A nanobody against the ribosomal silencing factor RsfS

A phenylalanine in a loop of the bacterial ribosomal silencing factor RsfS was the most distinctive residue of this site, offering an aromatic ring beside strands that carried both hydrophobic and acidic side chains. All structures and outcomes described here were computed, and none came from an experiment.

Target sequence: MDTEQLLKTITSVIEDLKGLEVLSINVENKNAFADYMVLCHGTSSAHVKGISDKIGLTLKKEHLLPLGVEGYNEGQWVLMDYDAVIVHIFTESIRDAYQLEDLYKTTVNRDEPCEKSE

Starting nanobody: QVQLVESGGGLVQAGGSLRLSCAASGFIPIGTAMHWYRQAPGKEREWVAAIMSSSSRTHYADSVKGRFTISRDNAKNTVYLQMNSLKPEDTAVYYCNVGSILFSPPEYGYWGQGTQVTVSA

Predicted starting complex, target first:
Amino acid sequence: MDTEQLLKTITSVIEDLKGLEVLSINVENKNAFADYMVLCHGTSSAHVKGISDKIGLTLKKEHLLPLGVEGYNEGQWVLMDYDAVIVHIFTESIRDAYQLEDLYKTTVNRDEPCEKSE
Amino acid sequence: QVQLVESGGGLVQAGGSLRLSCAASGFIPIGTAMHWYRQAPGKEREWVAAIMSSSSRTHYADSVKGRFTISRDNAKNTVYLQMNSLKPEDTAVYYCNVGSILFSPPEYGYWGQGTQVTVSA
């Protein structure tokens, strides 16, 4: 499954399960572990876990397992690492508290990264 | 907030080995990576290696691939940098960082105080 197909599959599952404020951020060539970050939130811990479960099940049918999953047991912030795409599923309160998309958007909104050669 | 303490630096002959440690205390957010950076005198700080907390996936700068290994002990909340086949150009202050899985160097992360590594010819 290529990156574009992976991204579309993940976002479709999130939308089908009524995940909220779905945001995909292209982080290619940003010295990142992935090509895309997908953010969304659920209305409850159970909703967050449900989105995570469905993503996992759907991709498993395509013979794709995550390289890692964090935060599932608490269900407040679940991270699913699919190599090219990393998925963040929050409760709304946790999403507001960490402002992770502001960090990614601030970095992406700059015309030039803060790096220097040599 | 997170506090990071590096250790294990020292003086070593070229071709030798050192193992750096970074002990973390406090809350480490989900979706972060532990990084090693280094800064030689008169140079900009440079990214060396990173390990994700989610999957223990690792990444290395080209200059250290095959010689350096980053690893993690989750029980001790500690990240290691095993440095083999050391060269004089590896001489630097090495910094541990907890930051985003984006961009090197991340301006929004937590930094340790650094540990000196000196490689003699």
């Amino acid at each position: 499954m290529d990156t574009e197909q992976l991204l579309k599959t993940i976002t479709s599952v999130i939308e089908d399960l009524k995940g909220l404020e779905v945001l995909s951020i292209n982080v290619e060539n940003k010295n990142a572990f992935a090509d895309y970050m997908v953010l969304c939130h659920g209305t409850s811990s159970a909703h967050v876990k449900g989105i995570s479960d469905k993503i996992g099940l759907t991709l498993k049918k395509e013979h794709l397992l995550p390289l890692g999953v964090e935060g599932y047991n608490e269900g407040q912030w679940v991270l699913m690492d699919y190599d090219a795409v990393i998925v963040h599923i929050f409760t709304e309160s946790i999403r507001d508290a960490y402002q992770l998309e502001d960090l990614y958007k601030t970095t992406v909104n700059r015309d030039e990264p803060c790096e220097k050669s040599e | 907030q997170v506090q990071l303490v590096e250790s294990g630096g020292g003086l070593v002959q070229a071709g030798g080995s050192l193992r750096l440690s970074c002990a973390a205390s406090g809350f480490i957010p989900i979706g972060t990576a532990m990084h090693w950076y280094r800064q030689a005198p008169g140079k900009e700080r440079e990214w060396v290696a990173a390990i994700m907390s989610s999957s223990s996936r690792t990444h290395y700068a080209d200059s250290v691939k095959g010689r350096f290994t980053i690893s993690r002990d989750n029980a001790k909340n500690t990240v290691y940098l095993q440095m083999n086949s050391l060269k004089p150009e590896d001489t630097a202050v090495y910094y541990c960082n907890v930051g985003s899985i984006l961009f090197s160097p991340p301006e929004y992360g937590y930094w340790g105080q650094g540990t000196q590594v000196t490689v003699s010819a």

Numbering runs sequentially along each chain, without an antibody scheme. Initially, the binder's A33, A50, M52, H59 and I101 surrounded that phenylalanine, target F33, while CDR1 and CDR2 hydrogen-bonded to target E70 and D81. Each round introduced mutations into the binder and compared the result with the reference, the best design up to then.

1. S55→N, F103→V and E107→R ranked worse than the starting design. In CDR2, S55 had hydrogen-bonded to target D81, while in CDR3, F103 had rested against target K30 and T107 and E107 had grazed target R110. Valine offers less surface, and arginine might repel R110, but the variant could not be placed reliably enough to tell.

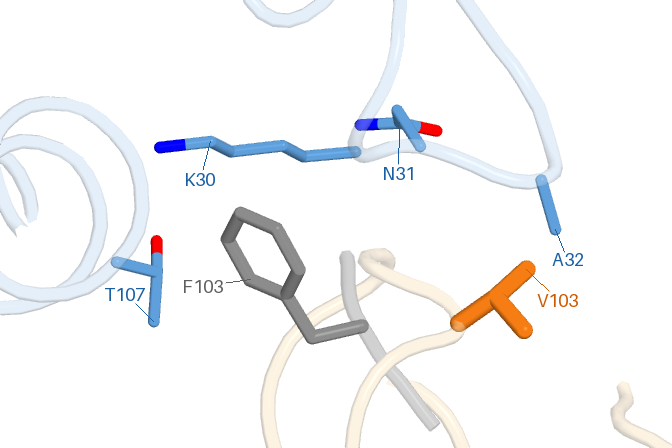
Binder F103→V near target K30 and T107, with the old side chain gray, the new one orange and target residues blue. Throughout, dashed lines are the polar contacts of just the one model drawn; the text goes by what most predictions agree on, which may be fewer bonds.

2. S55→N, S100→G and F103→I were together predicted to be deleterious. The binding mode became uncertain. S100 in CDR3 had only brushed target L103, so the likelier costs were those shared with round 1: replacing the serine bonded to target D81 and removing the ring at binder position 103.

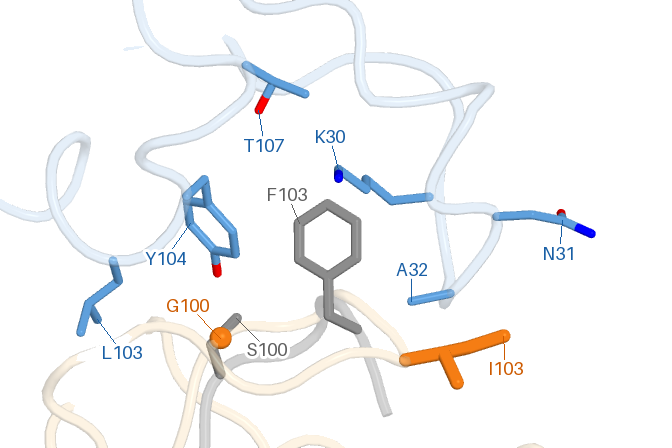
F103→I and S100→G near target K30, L103 and T107.

3. The aromatic set R57→Y, H59→Y and E107→F ranked lower. R57 in CDR2 had bonded to the backbone of target F33, lain against L67 and formed salt bridges with D81 and D83, while H59 had touched F33. No dependable complex emerged, plausibly because tyrosine cannot balance the two aspartates.

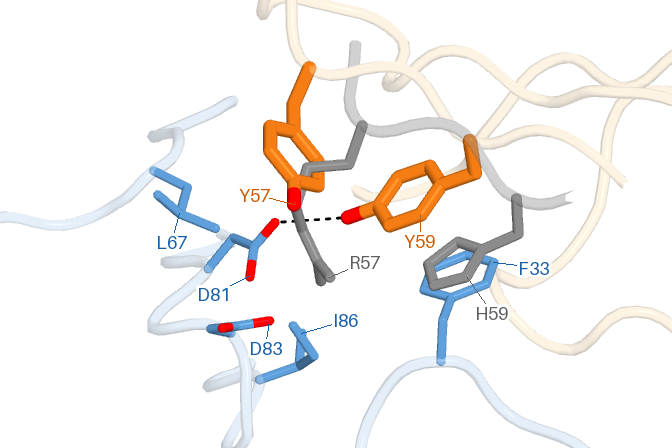
R57→Y and H59→Y near target F33, D81 and D83.

4. With G31→K and H59→F, the design ranked worse. G31 in CDR1 had hydrogen-bonded to target E70 through its backbone, a close approach that may leave little room for even an oppositely charged side chain. The new contacts were unresolved, and replacing H59 beside target F33 could also have contributed.

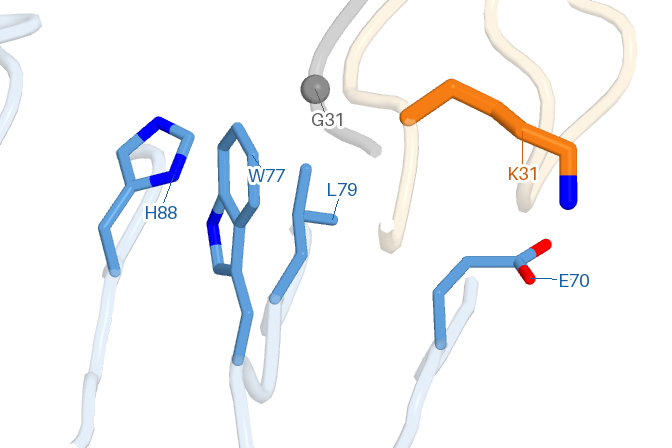
G31→K near target E70, W77 and L79.

5. Combining P29→F, S100→P and S104→L was predicted to be deleterious. P29 in CDR1 had lain against target Y98, and the two CDR3 serines had skimmed target L103 and N31. Removing one proline and adding another may have reshaped both loops, though the model was too uncertain to show this.

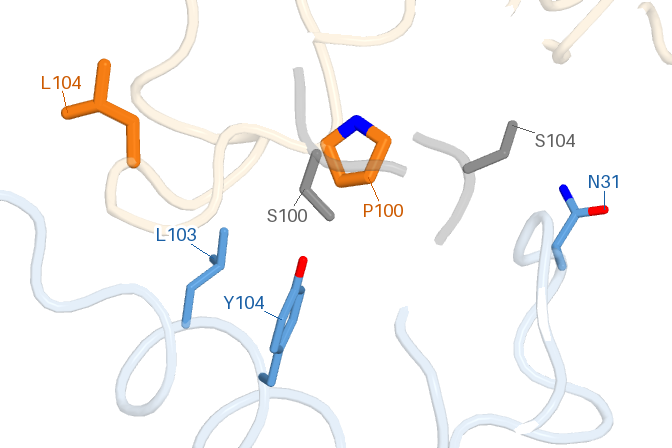
S100→P and S104→L, overlaid on the earlier pose, near target N31 and L103.

6. R57→K with Y108→L was predicted to be neutral, and the reference was retained. Lysine kept the salt bridges to target D81 and D83 and the bond to the F33 backbone, suggesting that either long cation suited this position. In CDR3, leucine lost the tyrosine's contact with target L103 without an evident net cost.

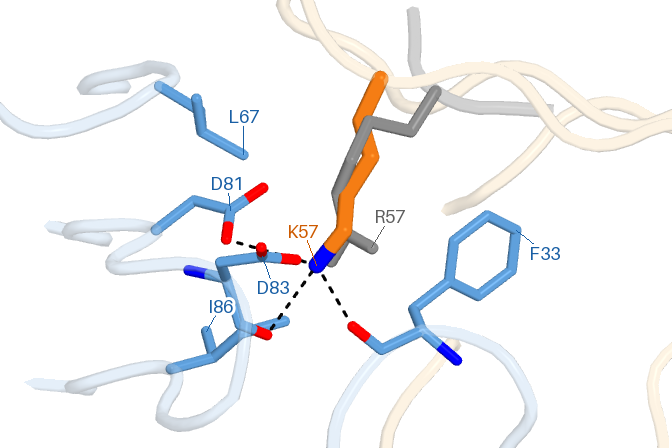
R57→K near target F33, L67, D81 and D83.

7. The variant carrying R57→Q, F103→Y and Y108→F ranked lower. Its orientation on the target was unclear. The aromatic exchanges, at positions touching target K30, T107 and L103, were conservative, whereas glutamine removed the charge facing target D81 and D83. That loss seemed the likelier cause, given rounds 3 and 6.

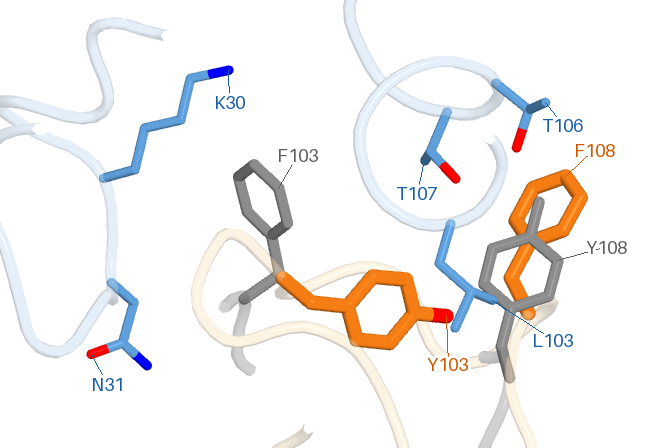
F103→Y and Y108→F near target K30, L103 and T107.

8. I30→D and S100→T ranked worse as a pair. I30 in CDR1 had packed against target E70 and W77, so aspartate would put a negative charge beside a glutamate and remove nonpolar cover from a tryptophan. Without a credible complex, this remained an inference.

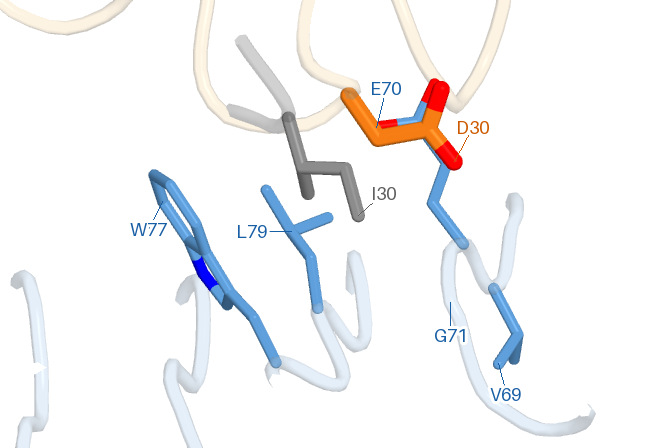
I30→D, overlaid on the earlier pose, near target E70 and W77.

9. For A50→V with S100→Y, the predicted effect was deleterious. A50 in CDR2 had sat against target F33, and S100 at the fringe of target L103. Either enlargement could have crowded the interface, but no reliable placement was obtained.

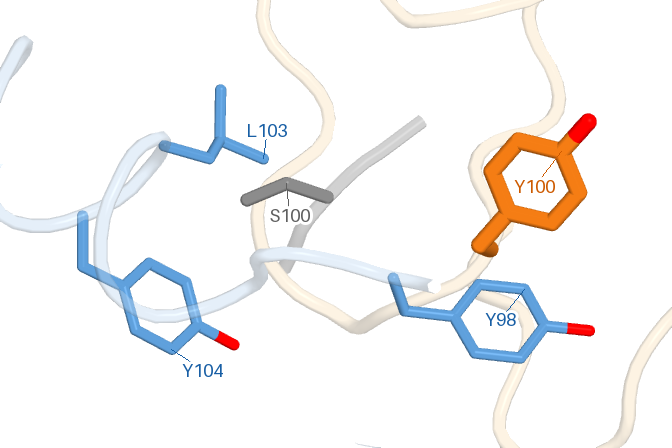
S100→Y, overlaid on the earlier pose, near target Y98 and L103.

10. A33→W, S55→Q and S100→G ranked below the reference. The binder's A33 in CDR1 had met target F33, where tryptophan would probably be too bulky, and glutamine might overreach the serine's partner, target D81. The variant's contacts could not be established.

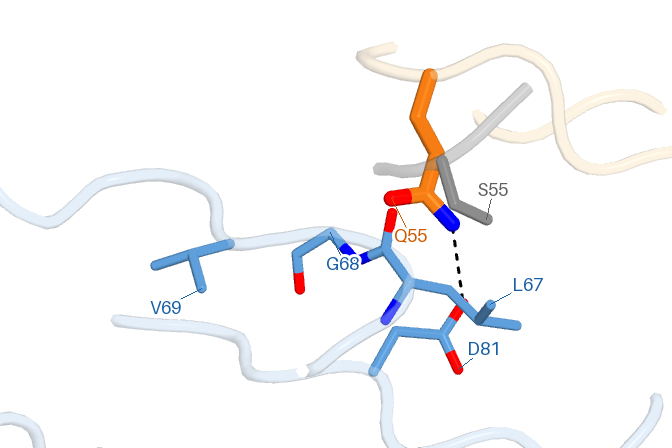
S55→Q near target L67, G68 and D81.

11. M52→S together with S104→H ranked worse. Serine would withdraw most of the hydrophobic surface that M52 in CDR2 had laid on target F33, while histidine added bulk near target N31. The complex was too poorly defined to separate these effects.

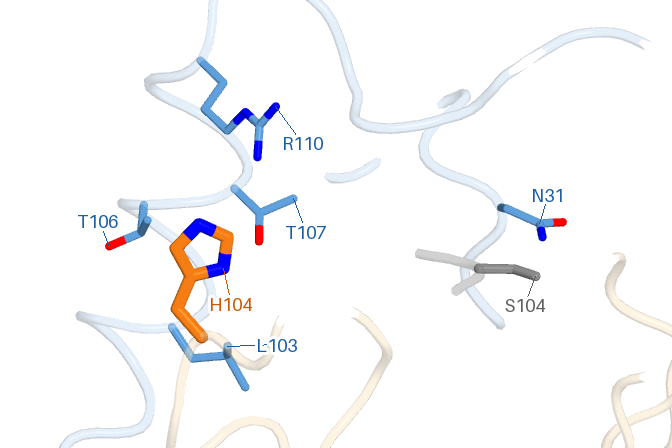
S104→H, overlaid on the earlier pose, near target N31 and L103.

12. M52→L and G109→D were predicted to be strongly beneficial, and the variant became the reference. Leucine preserved the packing on target F33, and the CDR3 aspartate formed a salt bridge with target R110 where glycine had made no lasting contact. The binder shifted, gaining a hydrogen bond from S54 to target D81 and losing Y108's contact with target L103. The new charge pair was a plausible contributor, although neither mutation was tested alone.

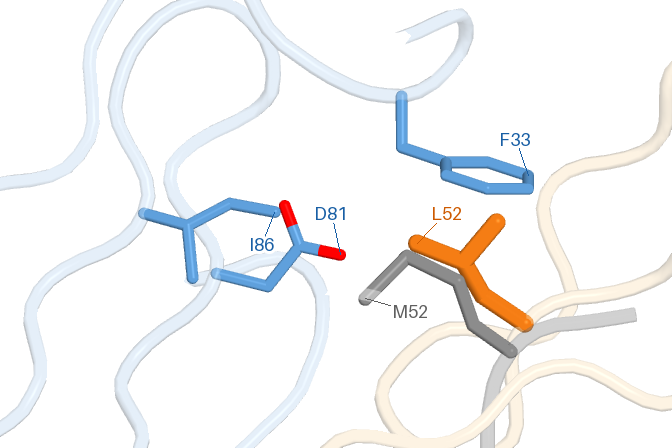
M52→L near target F33, D81 and I86.

13. T32→S, S53→T and P106→A ranked higher, and all were carried forward. Threonine kept the serine's hydrogen bond from CDR2 to target E70, while binder positions 32 and 106 made no persistent contact before or after. Elsewhere, the binder's L102 reached target L39 and its framework W47 met target P113. The mutated residues' own contacts did not explain the gain.

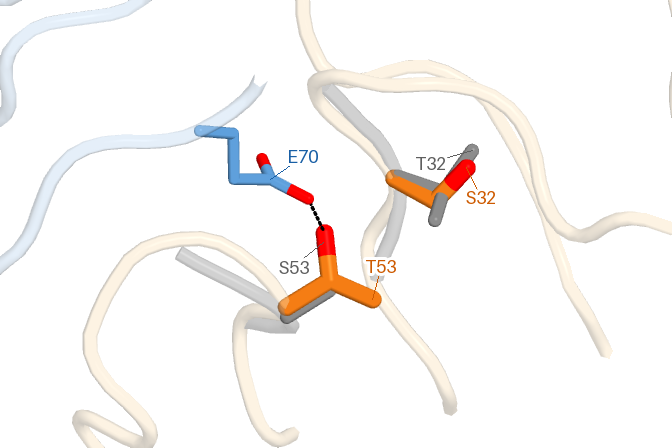
S53→T and T32→S, with target E70.

14. G31→I with G99→N ranked far worse. Both mutations added side chains to glycines, the first bonded through its backbone to target E70 and the second, in CDR3, just reaching target R110. Crowding or lost backbone flexibility may explain why no convincing complex was found.

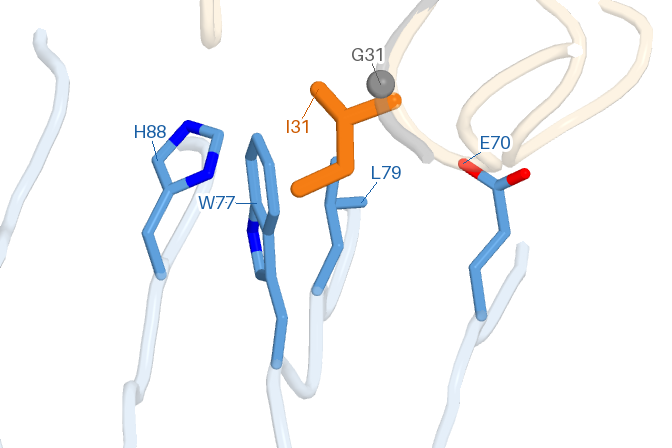
G31→I, overlaid on the earlier pose, near target E70, W77 and L79.

15. L102→N and P105→T, both in CDR3, were predicted to be deleterious. Leucine had packed against target L39, H88 and L103. Asparagine instead hydrogen-bonded to target H88 and lay against L100 and Y104, while the binder's I101 lost target M37 and its F103 lost target W77 and Y98. Position 105 stayed out of steady contact, so new polar bonds apparently failed to repay the lost hydrophobic packing.

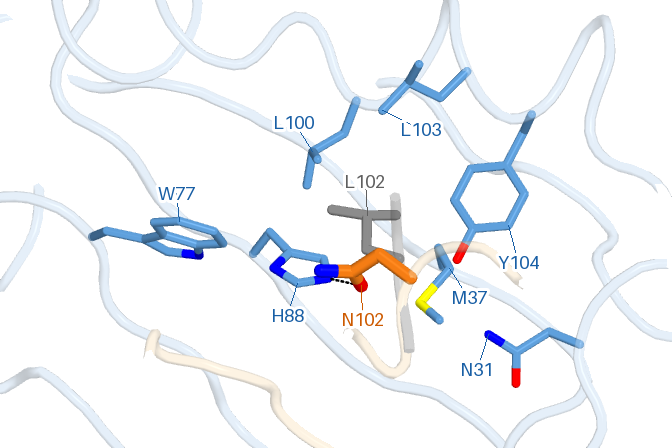
L102→N near target M37, H88, L100 and Y104.

16. The reversions T53→S and D109→G ranked far lower. Serine still bonded to target E70, but the salt bridge to target R110 vanished and the binder moved, losing I30's contact with target L79. Since serine had been present in the much improved design of round 12, removing the aspartate was the more probable cause.

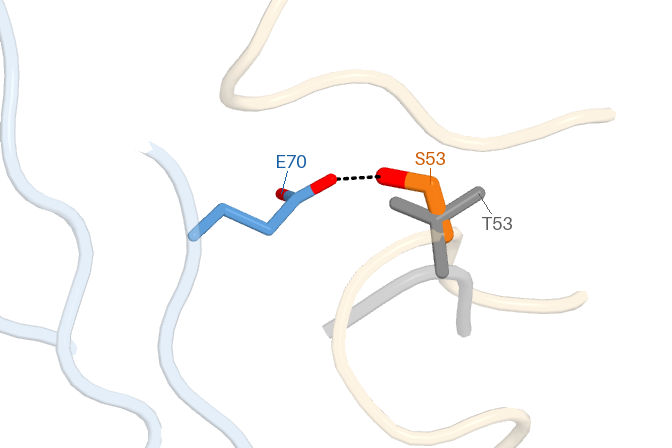
T53→S beside target E70.

17. L52→F with S100→P was predicted to be strongly deleterious. A ring may not have fitted where leucine met target F33, and proline may have distorted CDR3 near target V108 and R110. The docking was too uncertain to distinguish these explanations.

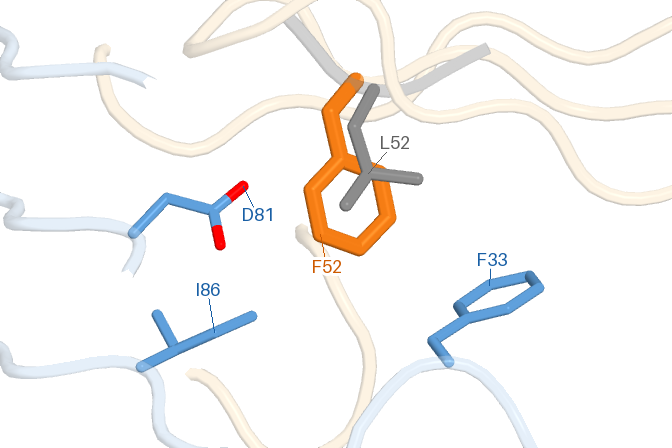
L52→F near target F33, D81 and I86.

18. Introducing G31→R and S104→G made the design rank far worse. As with lysine and isoleucine at binder position 31, no trustworthy arrangement resulted, consistent with limited room beside target E70. Each of those mutations had a companion, however, and here glycine also removed the side chain touching target T106.

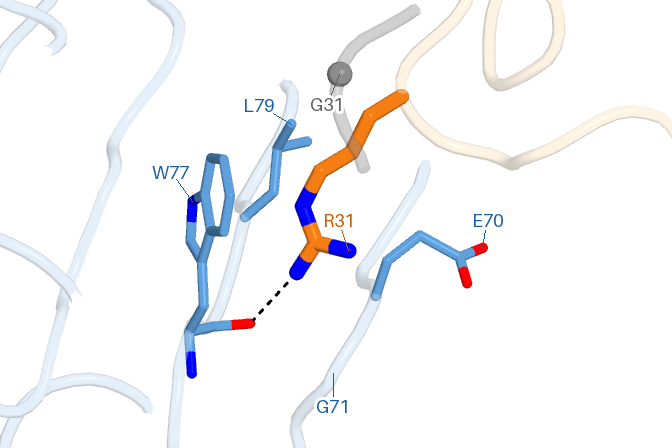
G31→R near target E70, G71 and W77.

19. S54→A with S104→L ranked better and gave a new reference. Alanine stayed against target E70 but gave up the hydrogen bond to D81. Leucine exchanged the serine's contact with target T106 for packing on W77 and L100, and as the binder shifted, its L102 also reached W77 and its F103 met target V27. Fuller hydrophobic burial plausibly outweighed the lost bond. S104→L had also appeared in the lower-ranked variant of round 5, so its value probably depended on the surrounding sequence.

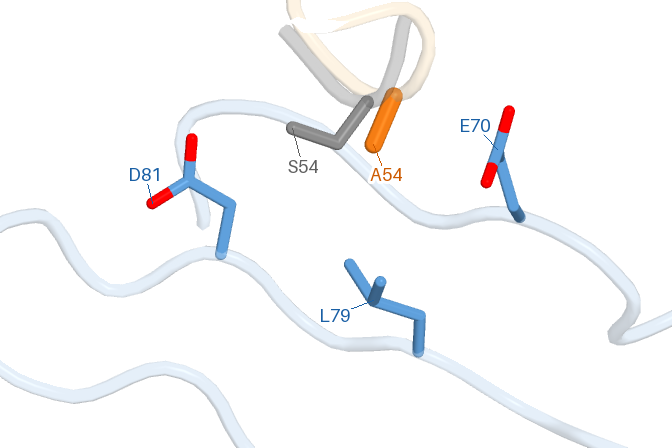
S54→A near target E70, L79 and D81.

The best design overall was that of round 19, carrying T32→S, M52→L, S53→T, S54→A, S104→L, P106→A and G109→D. It ranked far better than the start, and its interface was predicted with confidence.

Final nanobody: QVQLVESGGGLVQAGGSLRLSCAASGFIPIGSAMHWYRQAPGKEREWVAAILTASSRTHYADSVKGRFTISRDNAKNTVYLQMNSLKPEDTAVYYCNVGSILFLPAEYDYWGQGTQVTVSA

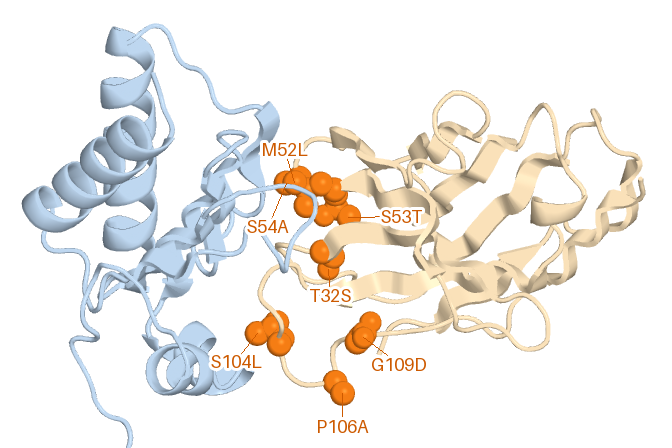
The final complex, with the target pale blue, the binder pale orange and side chains differing from the start as orange spheres.

Around target F33, the predictions favored small residues at binder positions 33 and 50 and a medium hydrophobic one at 52. Target D81 and D83 were best served by arginine or lysine at binder position 57, with serine at 55 bonding to D81. Target E70 was met by the binder's G31 backbone, a hydroxyl at 53 and isoleucine at 30. The target surface formed by V27, M37, L39, W77, I86, H88 and L100 suited nonpolar side chains at binder positions 101 to 104. Aspartate at binder position 109 also appeared favorable, although its salt bridge to target R110 was not among the final contacts.

Although the mutations were always tested in combination, the predictions argued against adding bulk beside target F33, enlarging the binder's G31, placing an acid at 30, removing the charge at 57, introducing proline at 100 or making 102 polar.